# Mutating a minibinder against ribosomal protein uL29

The target is the bacterial large ribosomal subunit protein uL29: MSINDLRELSIMELENKILDLKKELMDSRFALATSQIEDTSVFKKIKKEIAQANTILNQKINDMNAEDNNE

The starting design is a 90-residue minibinder: PSEKEEVAKVYEKAQRALDADGIEFSEEDEEMFMDSHVEDFKKNGASPDVLAELEAFLAAVKDAMKKTDFKSSGERAAFVEGQLKAWAAQ

Computed backbone of the complex, before any changes:
């Protein structure tokens, strides 16, 4: 999912996406621990997506506060 | 090595890797991870008796976490690891 796609999500949808990504990270770590996977490249991707989603979430919260000032 | 010891080793290994990822996990995230671990062990063929013991153990750990004020997610993780090791030794 691109950063532009994340910007289209609501605050609630972003929070849910972050929870899903955290679960995906945990499941991938479990799969590595049980030798179901050997390729670790997926972890960097998931961690990047979590960081991007948190950035956009914080931006949306900040934008909401700025709108209150303009209204 | 018992099935409980094997389950505890896998659980501990996965949790250590998550701690090393450097992402902060809330108590709610940890509870979700506990539920997901039970599901993952079931999919990997853990016996029903061990799954029932694990579920009861994790329910007790969740209750203990609500009663404890941890200074960090790392302290909470160390608490869970200690409880898991004690459980596996039974």
């Amino acid at each position: 999912m691109s950063i532009n796609d994340l910007r289209e999500l609501s605050i609630m949808e972003l929070e849910n996406k972050i929870l899903d990504l955290k679960k995906e990270l945990m499941d991938s770590r479990f799969a590595l621990a049980t030798s179901q996977i050997e390729d670790t490249s997926v972890f960097k991707k998931i961690k990047k997506e979590i960081a991007q989603a948190n950035t956009i979430l914080n931006q949306k919260i900040n934008d909401m506060n700025a709108e209150d000032n303009n209204e | 090595p018992s099935e409980k010891e094997e389950v505890a080793k896998v659980y501990e290994k996965a949790q250590r890797a998550l701690d090393a990822d450097g992402i902060e996990f809330s108590e709610e995230d940890e509870e979700m991870f506990m539920d997901s671990h039970v599901e993952d062990f079931k999919k990997n063929g853990a016996s029903p008796d061990v799954l029932a013991e694990l579920e009861a153990f994790l329910a007790a750990v969740k209750d203990a976490m609500k009663k404890t004020d941890f200074k960090s997610s790392g302290e909470r993780a160390a608490f869970v690891e200690g409880q898991l090791k004690a459980w596996a030794a039974q």

Nothing here has been tested for binding at the bench; every structure and outcome is a computed prediction.

The site is mostly helical, with hydrophobic Leu25, Met26 and Phe30 among the charged Lys22, Lys23, Asp27, Arg29 and Lys47. The binder covers it with its first two helices and their connecting loop. Each round mutates the parent sequence, meaning the best design so far.

## Round 1: Lys13Phe/Ser36Trp

Binder Lys13, in helix 1, rests against target Ala33, while Ser36, in helix 2, touches target Met26. It seems from the prediction that the double variant binds less strongly than the parent sequence.

The model cannot place it reliably, so there are no new contacts to read. Tryptophan may be too bulky for the serine's space, but either mutation could be responsible.

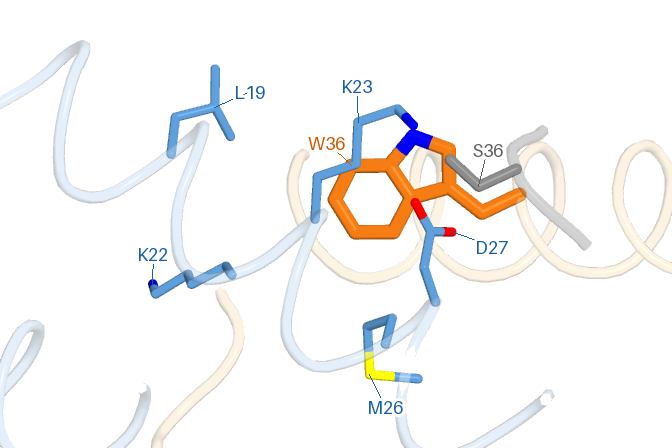
Ser36Trp near target Lys23, Met26 and Asp27, with the old side chain gray, the new one orange and target residues blue. Here and below, any dashes link polar atoms that lie close in one sampled model; a bond that most other predictions lack is treated as absent in the text.

## Round 2: Tyr11Phe

Binder Tyr11, in helix 1, has no consistent contact with the target. The Tyr11Phe complex is predicted to be less tight than that of the parent sequence.

Its arrangement is uncertain. Only a hydroxyl has been removed, and the contacts do not explain why that matters.

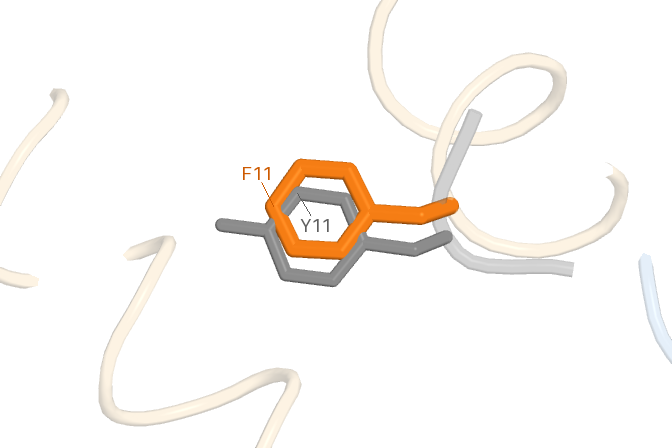
Tyr11Phe, with no target residue near enough to be drawn.

## Round 3: Ala14Trp

Binder Ala14, in helix 1, just grazes target Arg29, Phe30 and Ala33. In the model, binding is impaired by Ala14Trp.

No dependable docking emerges. A methyl group already within reach of the target probably leaves too little room for an indole ring.

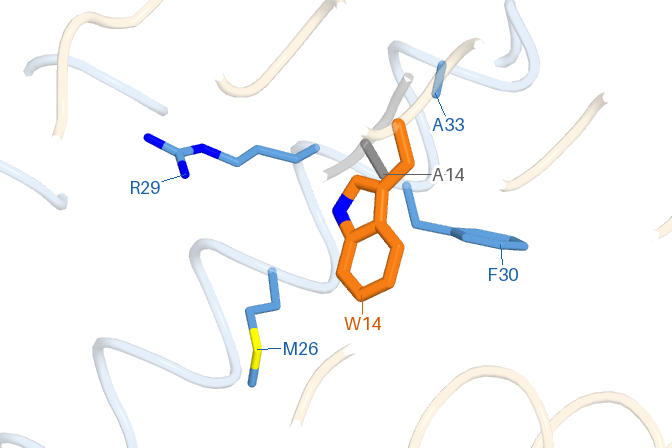
Ala14Trp beside target Met26, Arg29, Phe30 and Ala33.

## Round 4: Ile23Gln/Met32Arg

Binder Ile23, in the loop, leans on target Lys47, and Met32, in helix 2, on target Lys23. The variant is predicted to bind much less strongly than the parent sequence.

It finds no well-defined position. Both mutations remove hydrophobic side chains that can lie along a lysine's hydrocarbon stem, and arginine adds positive charge near target Lys23. Either could hurt.

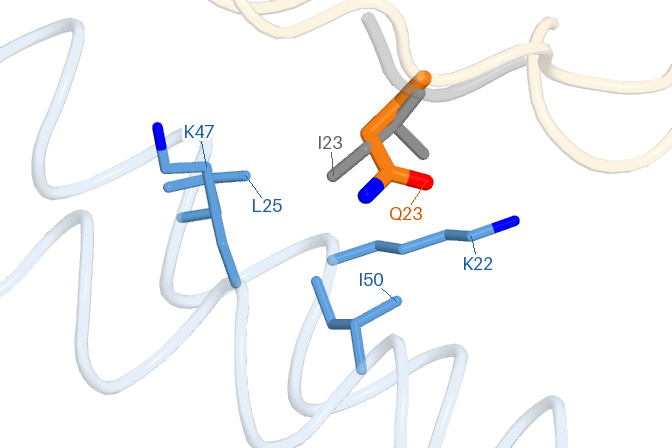
Ile23Gln among target Lys22, Leu25, Lys47 and Ile50.

## Round 5: Ala17Gln/Asn44Val

Binder Ala17, in helix 1, touches target Arg29, and Asn44, in helix 2, hydrogen-bonds to Gln36 in a target loop. The modelled complex is about as tight as that of the parent sequence, which is retained.

Gln17 still meets Arg29, while Val44 trades the hydrogen bond for contact with target Phe30. Binder Asp29 also loses its packing against target Lys22. The bond to Gln36 looks dispensable, although gains and losses may simply cancel.

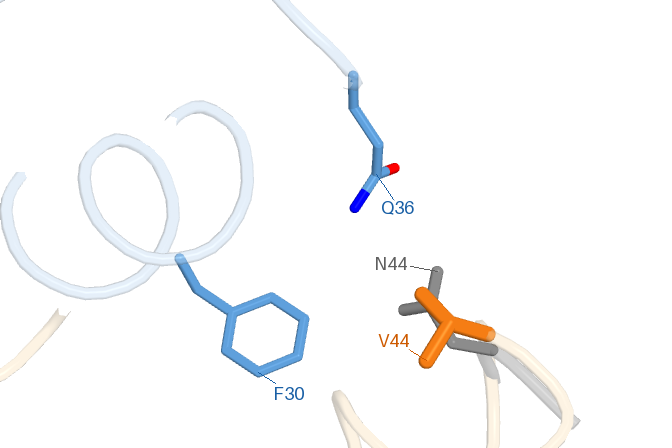
Asn44Val with target Phe30 and Gln36.

## Round 6: Asp29Lys

Binder Asp29, in helix 2, lies against target Lys22 and forms a salt bridge with it. Predicted binding is severely impaired by Asp29Lys.

The complex cannot be modelled with confidence. The likely cause is electrostatic: reversing the charge turns attraction to Lys22 into repulsion.

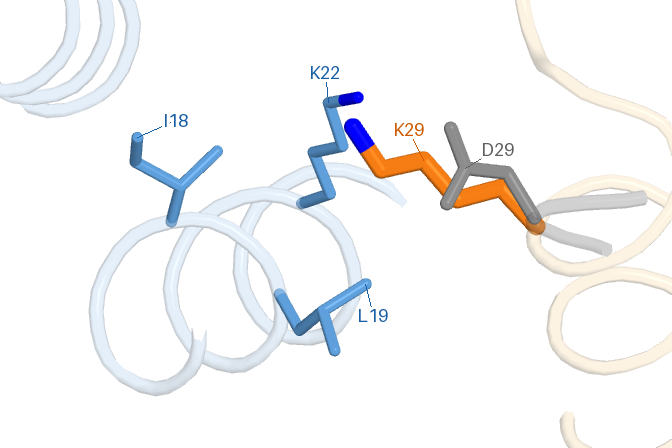
Asp29Lys overlaid on the parent's pose, near target Ile18, Leu19 and Lys22.

## Round 7: Lys13Met

Binder Lys13, which contacts target Ala33, now changes alone. The Lys13Met variant appears in the model to bind less strongly than the parent sequence.

Its placement is unresolved. Methionine keeps roughly lysine's length but lacks the charged tip, so this position may prefer a polar end group, which phenylalanine also lacks.

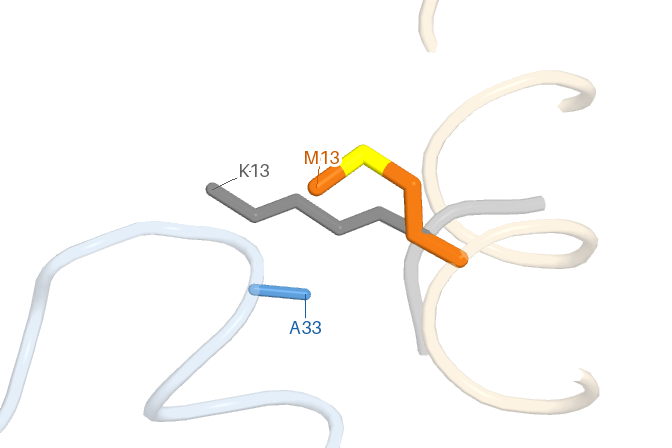
Lys13Met next to target Ala33.

## Round 8: Phe25Glu

Binder Phe25, in the loop, sits against target Lys22. The computed Phe25Glu complex is less tight than that of the parent sequence.

No trustworthy pose results. Glutamate could in principle pair with the lysine, but the ring probably offers more, through hydrophobic contact or by supporting the loop.

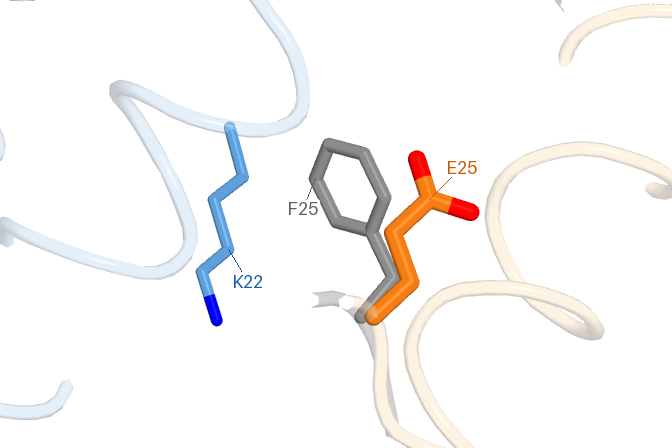
Phe25Glu superimposed on the parent's pose, beside target Lys22.

## Round 9: Glu24Trp/Asn44His

Binder Glu24, in the loop, only brushes target Lys22, and Asn44 hydrogen-bonds to target Gln36. Binding is predicted to be impaired in this variant.

The model settles on no clear complex. Since position 44 accepts valine in round 5, losing an acid near Lys22 is a reasonable suspect, but histidine may also fit poorly.

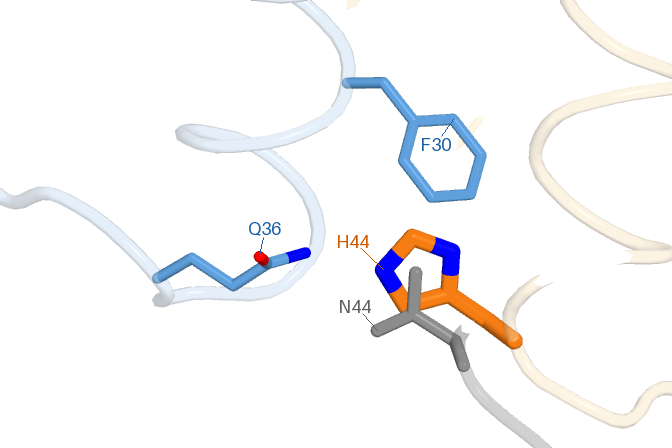
Asn44His with target Phe30 and Gln36.

## Round 10: Ala17Lys/Asp29Arg

Binder Ala17 contacts target Arg29, and binder Asp29 is salt-bridged to target Lys22. It seems from the model that this variant binds far less strongly than the parent sequence.

Again the docking is uncertain. Each mutation sets a positive charge opposite another. Repulsion at position 29 would agree with round 6, while the contribution of Lys17 remains unknown.

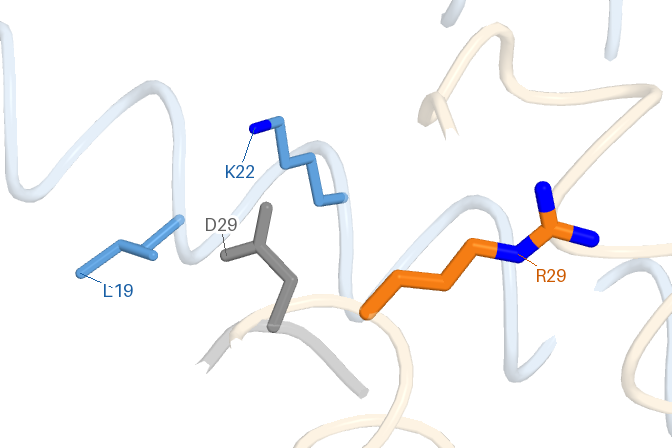
Asp29Arg laid over the parent's pose, near target Leu19 and Lys22.

## Round 11: Lys13Gln/Leu18Ile

In helix 1, binder Lys13 touches target Ala33, and Leu18 nestles against target Leu25, Met26 and Arg29. The complex is predicted to be much tighter than that of the parent sequence, and this variant becomes the new parent.

Gln13 only skims Ala33, and Ile18 keeps Leu25 and Arg29 but leaves Met26. Elsewhere, binder Tyr11 and Ala14 settle against target Phe30, and Phe25 moves from target Lys22 to Met26. Binder Asp21 loses its contact with target Leu25, as does Met32 with target Lys23.

The binder seems to have reseated itself around Met26 and Phe30. Branched isoleucine may permit that shift, while glutamine stays polar and sheds a positive charge near a basic surface. Neither can be credited alone.

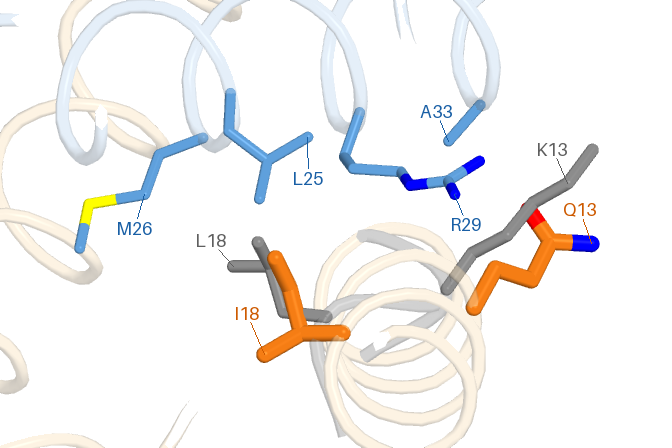
Leu18Ile and Lys13Gln with target Leu25, Met26, Arg29 and Ala33.

## Round 12: Ser36Asn

In the new parent, binder Ser36 hydrogen-bonds to the side chain and backbone of target Asp27 and touches target Phe30. Modelled binding is greatly impaired by Ser36Asn.

The variant has no reliable placement. Asparagine can hydrogen-bond too, but its longer amide probably cannot reproduce the hydroxyl's close fit. Crowding would also be consistent with tryptophan in round 1.

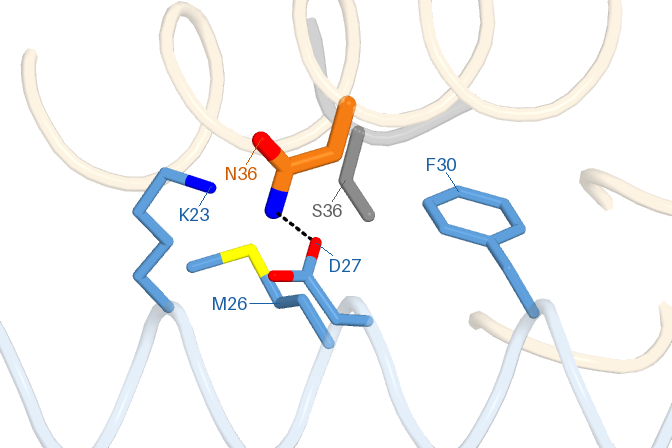
Ser36Asn near target Lys23, Met26, Asp27 and Phe30.

## Round 13: Phe33Leu/Asp40Glu

In helix 2, binder Phe33 covers target Met26 and Phe30, while Asp40 contacts target Phe30 and Thr34 and hydrogen-bonds to the latter. The variant is expected to bind much less strongly than the parent sequence.

Both new residues keep those interactions. However, binder Ile18 loses target Leu25, Glu28 loses target Leu19, and Ser36 loses its bond to the backbone of target Asp27. A smaller residue at 33 or a longer one at 40 may disturb the overall fit, even with the local partners unchanged.

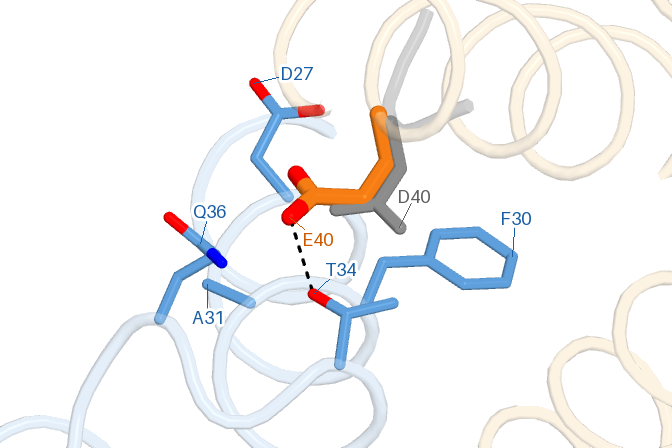
Asp40Glu among target Asp27, Phe30, Ala31, Thr34 and Gln36.

## Round 14: Tyr11Ile

Binder Tyr11 now lies against target Phe30. The predicted Tyr11Ile complex is far less tight than that of the parent sequence.

Its geometry is poorly defined. Isoleucine probably cannot replace the ring's contact with Phe30. Yet phenylalanine also fares worse in the earlier parent, so tyrosine may contribute more than aromatic packing.

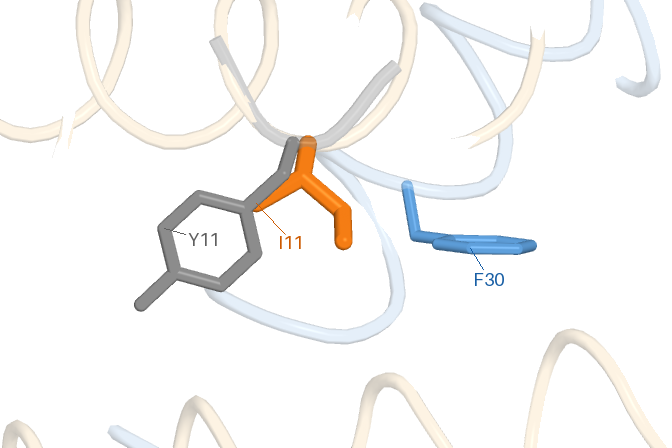
Tyr11Ile beside target Phe30.

## Round 15: Asp40Thr

Binder Asp40 touches target Phe30 and Thr34, with a hydrogen bond to Thr34. Predicted binding is improved by Asp40Thr, which is carried into the parent sequence.

Thr40 keeps both contacts but loses the hydrogen bond, and binder Phe41 now reaches target Thr34. A compact, neutral side chain with a methyl group plausibly suits the surface of Phe30 better than a carboxylate does, particularly with target Asp27 in the vicinity.

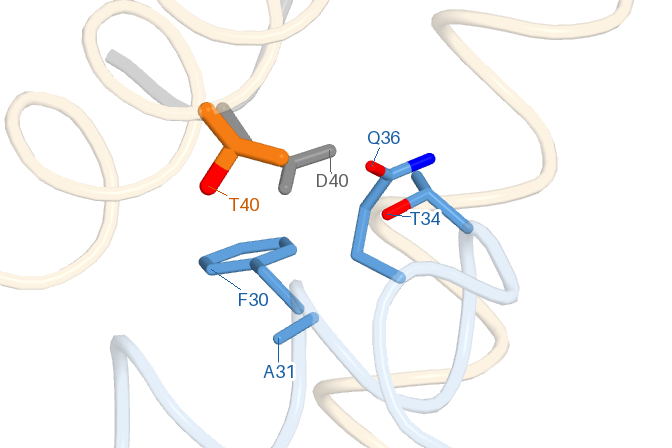
Asp40Thr with target Phe30, Ala31, Thr34 and Gln36.

## Round 16: Ala17Gly/Asp29Glu

Binder Ala17 rests on target Arg29, and binder Asp29 contacts target Lys22 and forms a salt bridge with it. The variant appears in the prediction to bind more strongly than the parent sequence, and both mutations are kept.

Gly17 hardly reaches Arg29, whereas Glu29 preserves the salt bridge and extends to target Leu19. Binder Asp21 and Ile23 gain contact with target Leu25, and the backbone of Glu24 hydrogen-bonds to Lys22. Binder Glu28 gives up Leu19, and Phe41 gives up target Thr34.

Glutamate may help by adding reach with the same charge, and glycine by letting helix 1 approach more closely. Their effects are not separated.

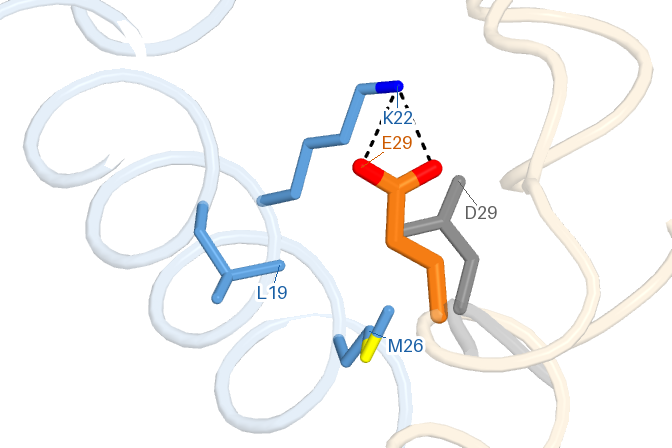
Asp29Glu near target Leu19, Lys22 and Met26.

## The final design: Lys13Gln/Ala17Gly/Leu18Ile/Asp29Glu/Asp40Thr

The best design overall comes from round 16. Its interface is confidently modelled, and it is predicted to bind far more strongly than the starting design.

Its sequence is: PSEKEEVAKVYEQAQRGIDADGIEFSEEEEEMFMDSHVETFKKNGASPDVLAELEAFLAAVKDAMKKTDFKSSGERAAFVEGQLKAWAAQ

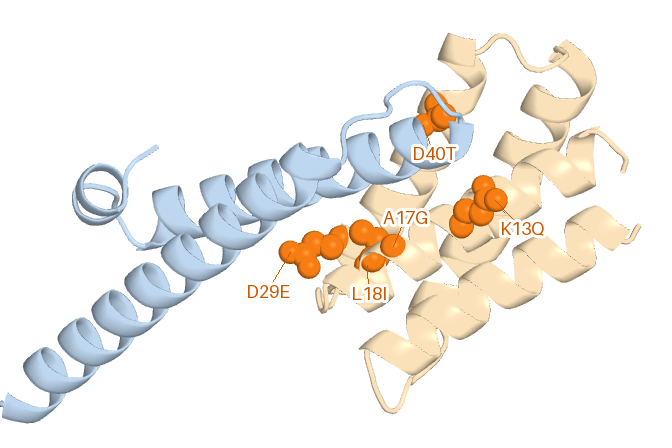
The final complex, with the target pale blue, the binder pale orange and side chains that differ from the start as orange spheres.

## What uL29 wants from a binder

The predictions favor close hydrophobic coverage of target Met26 and Phe30. Binder Phe25, Met32 and Phe33 cover the methionine, while Val10, Tyr11, Ala14, Phe33, His37 and Thr40 surround the phenylalanine. Ile18 and Ile23 extend this packing to target Leu25. Tyrosine is preferred at binder position 11, a small residue at 14, and neutral threonine over aspartate at 40, even at the cost of a hydrogen bond.

Around that core, the models favor acids facing the target's basic residues: binder position 29 opposite Lys22, and Asp21, never varied here, opposite Arg29 and Lys47. Binder Ser36 supplies a small hydroxyl for target Asp27. A polar residue seems to suit position 13, although Gln13, like Gly17, Ile18 and Glu29, is supported only as part of a pair.

The predictions argue against positive charge at binder position 29, larger side chains at 14 or 36, and replacing Tyr11 or exchanging the Phe25 ring for an acid. With less certainty, they also discourage polar replacements for Ile23 and Met32, and shrinking Phe33.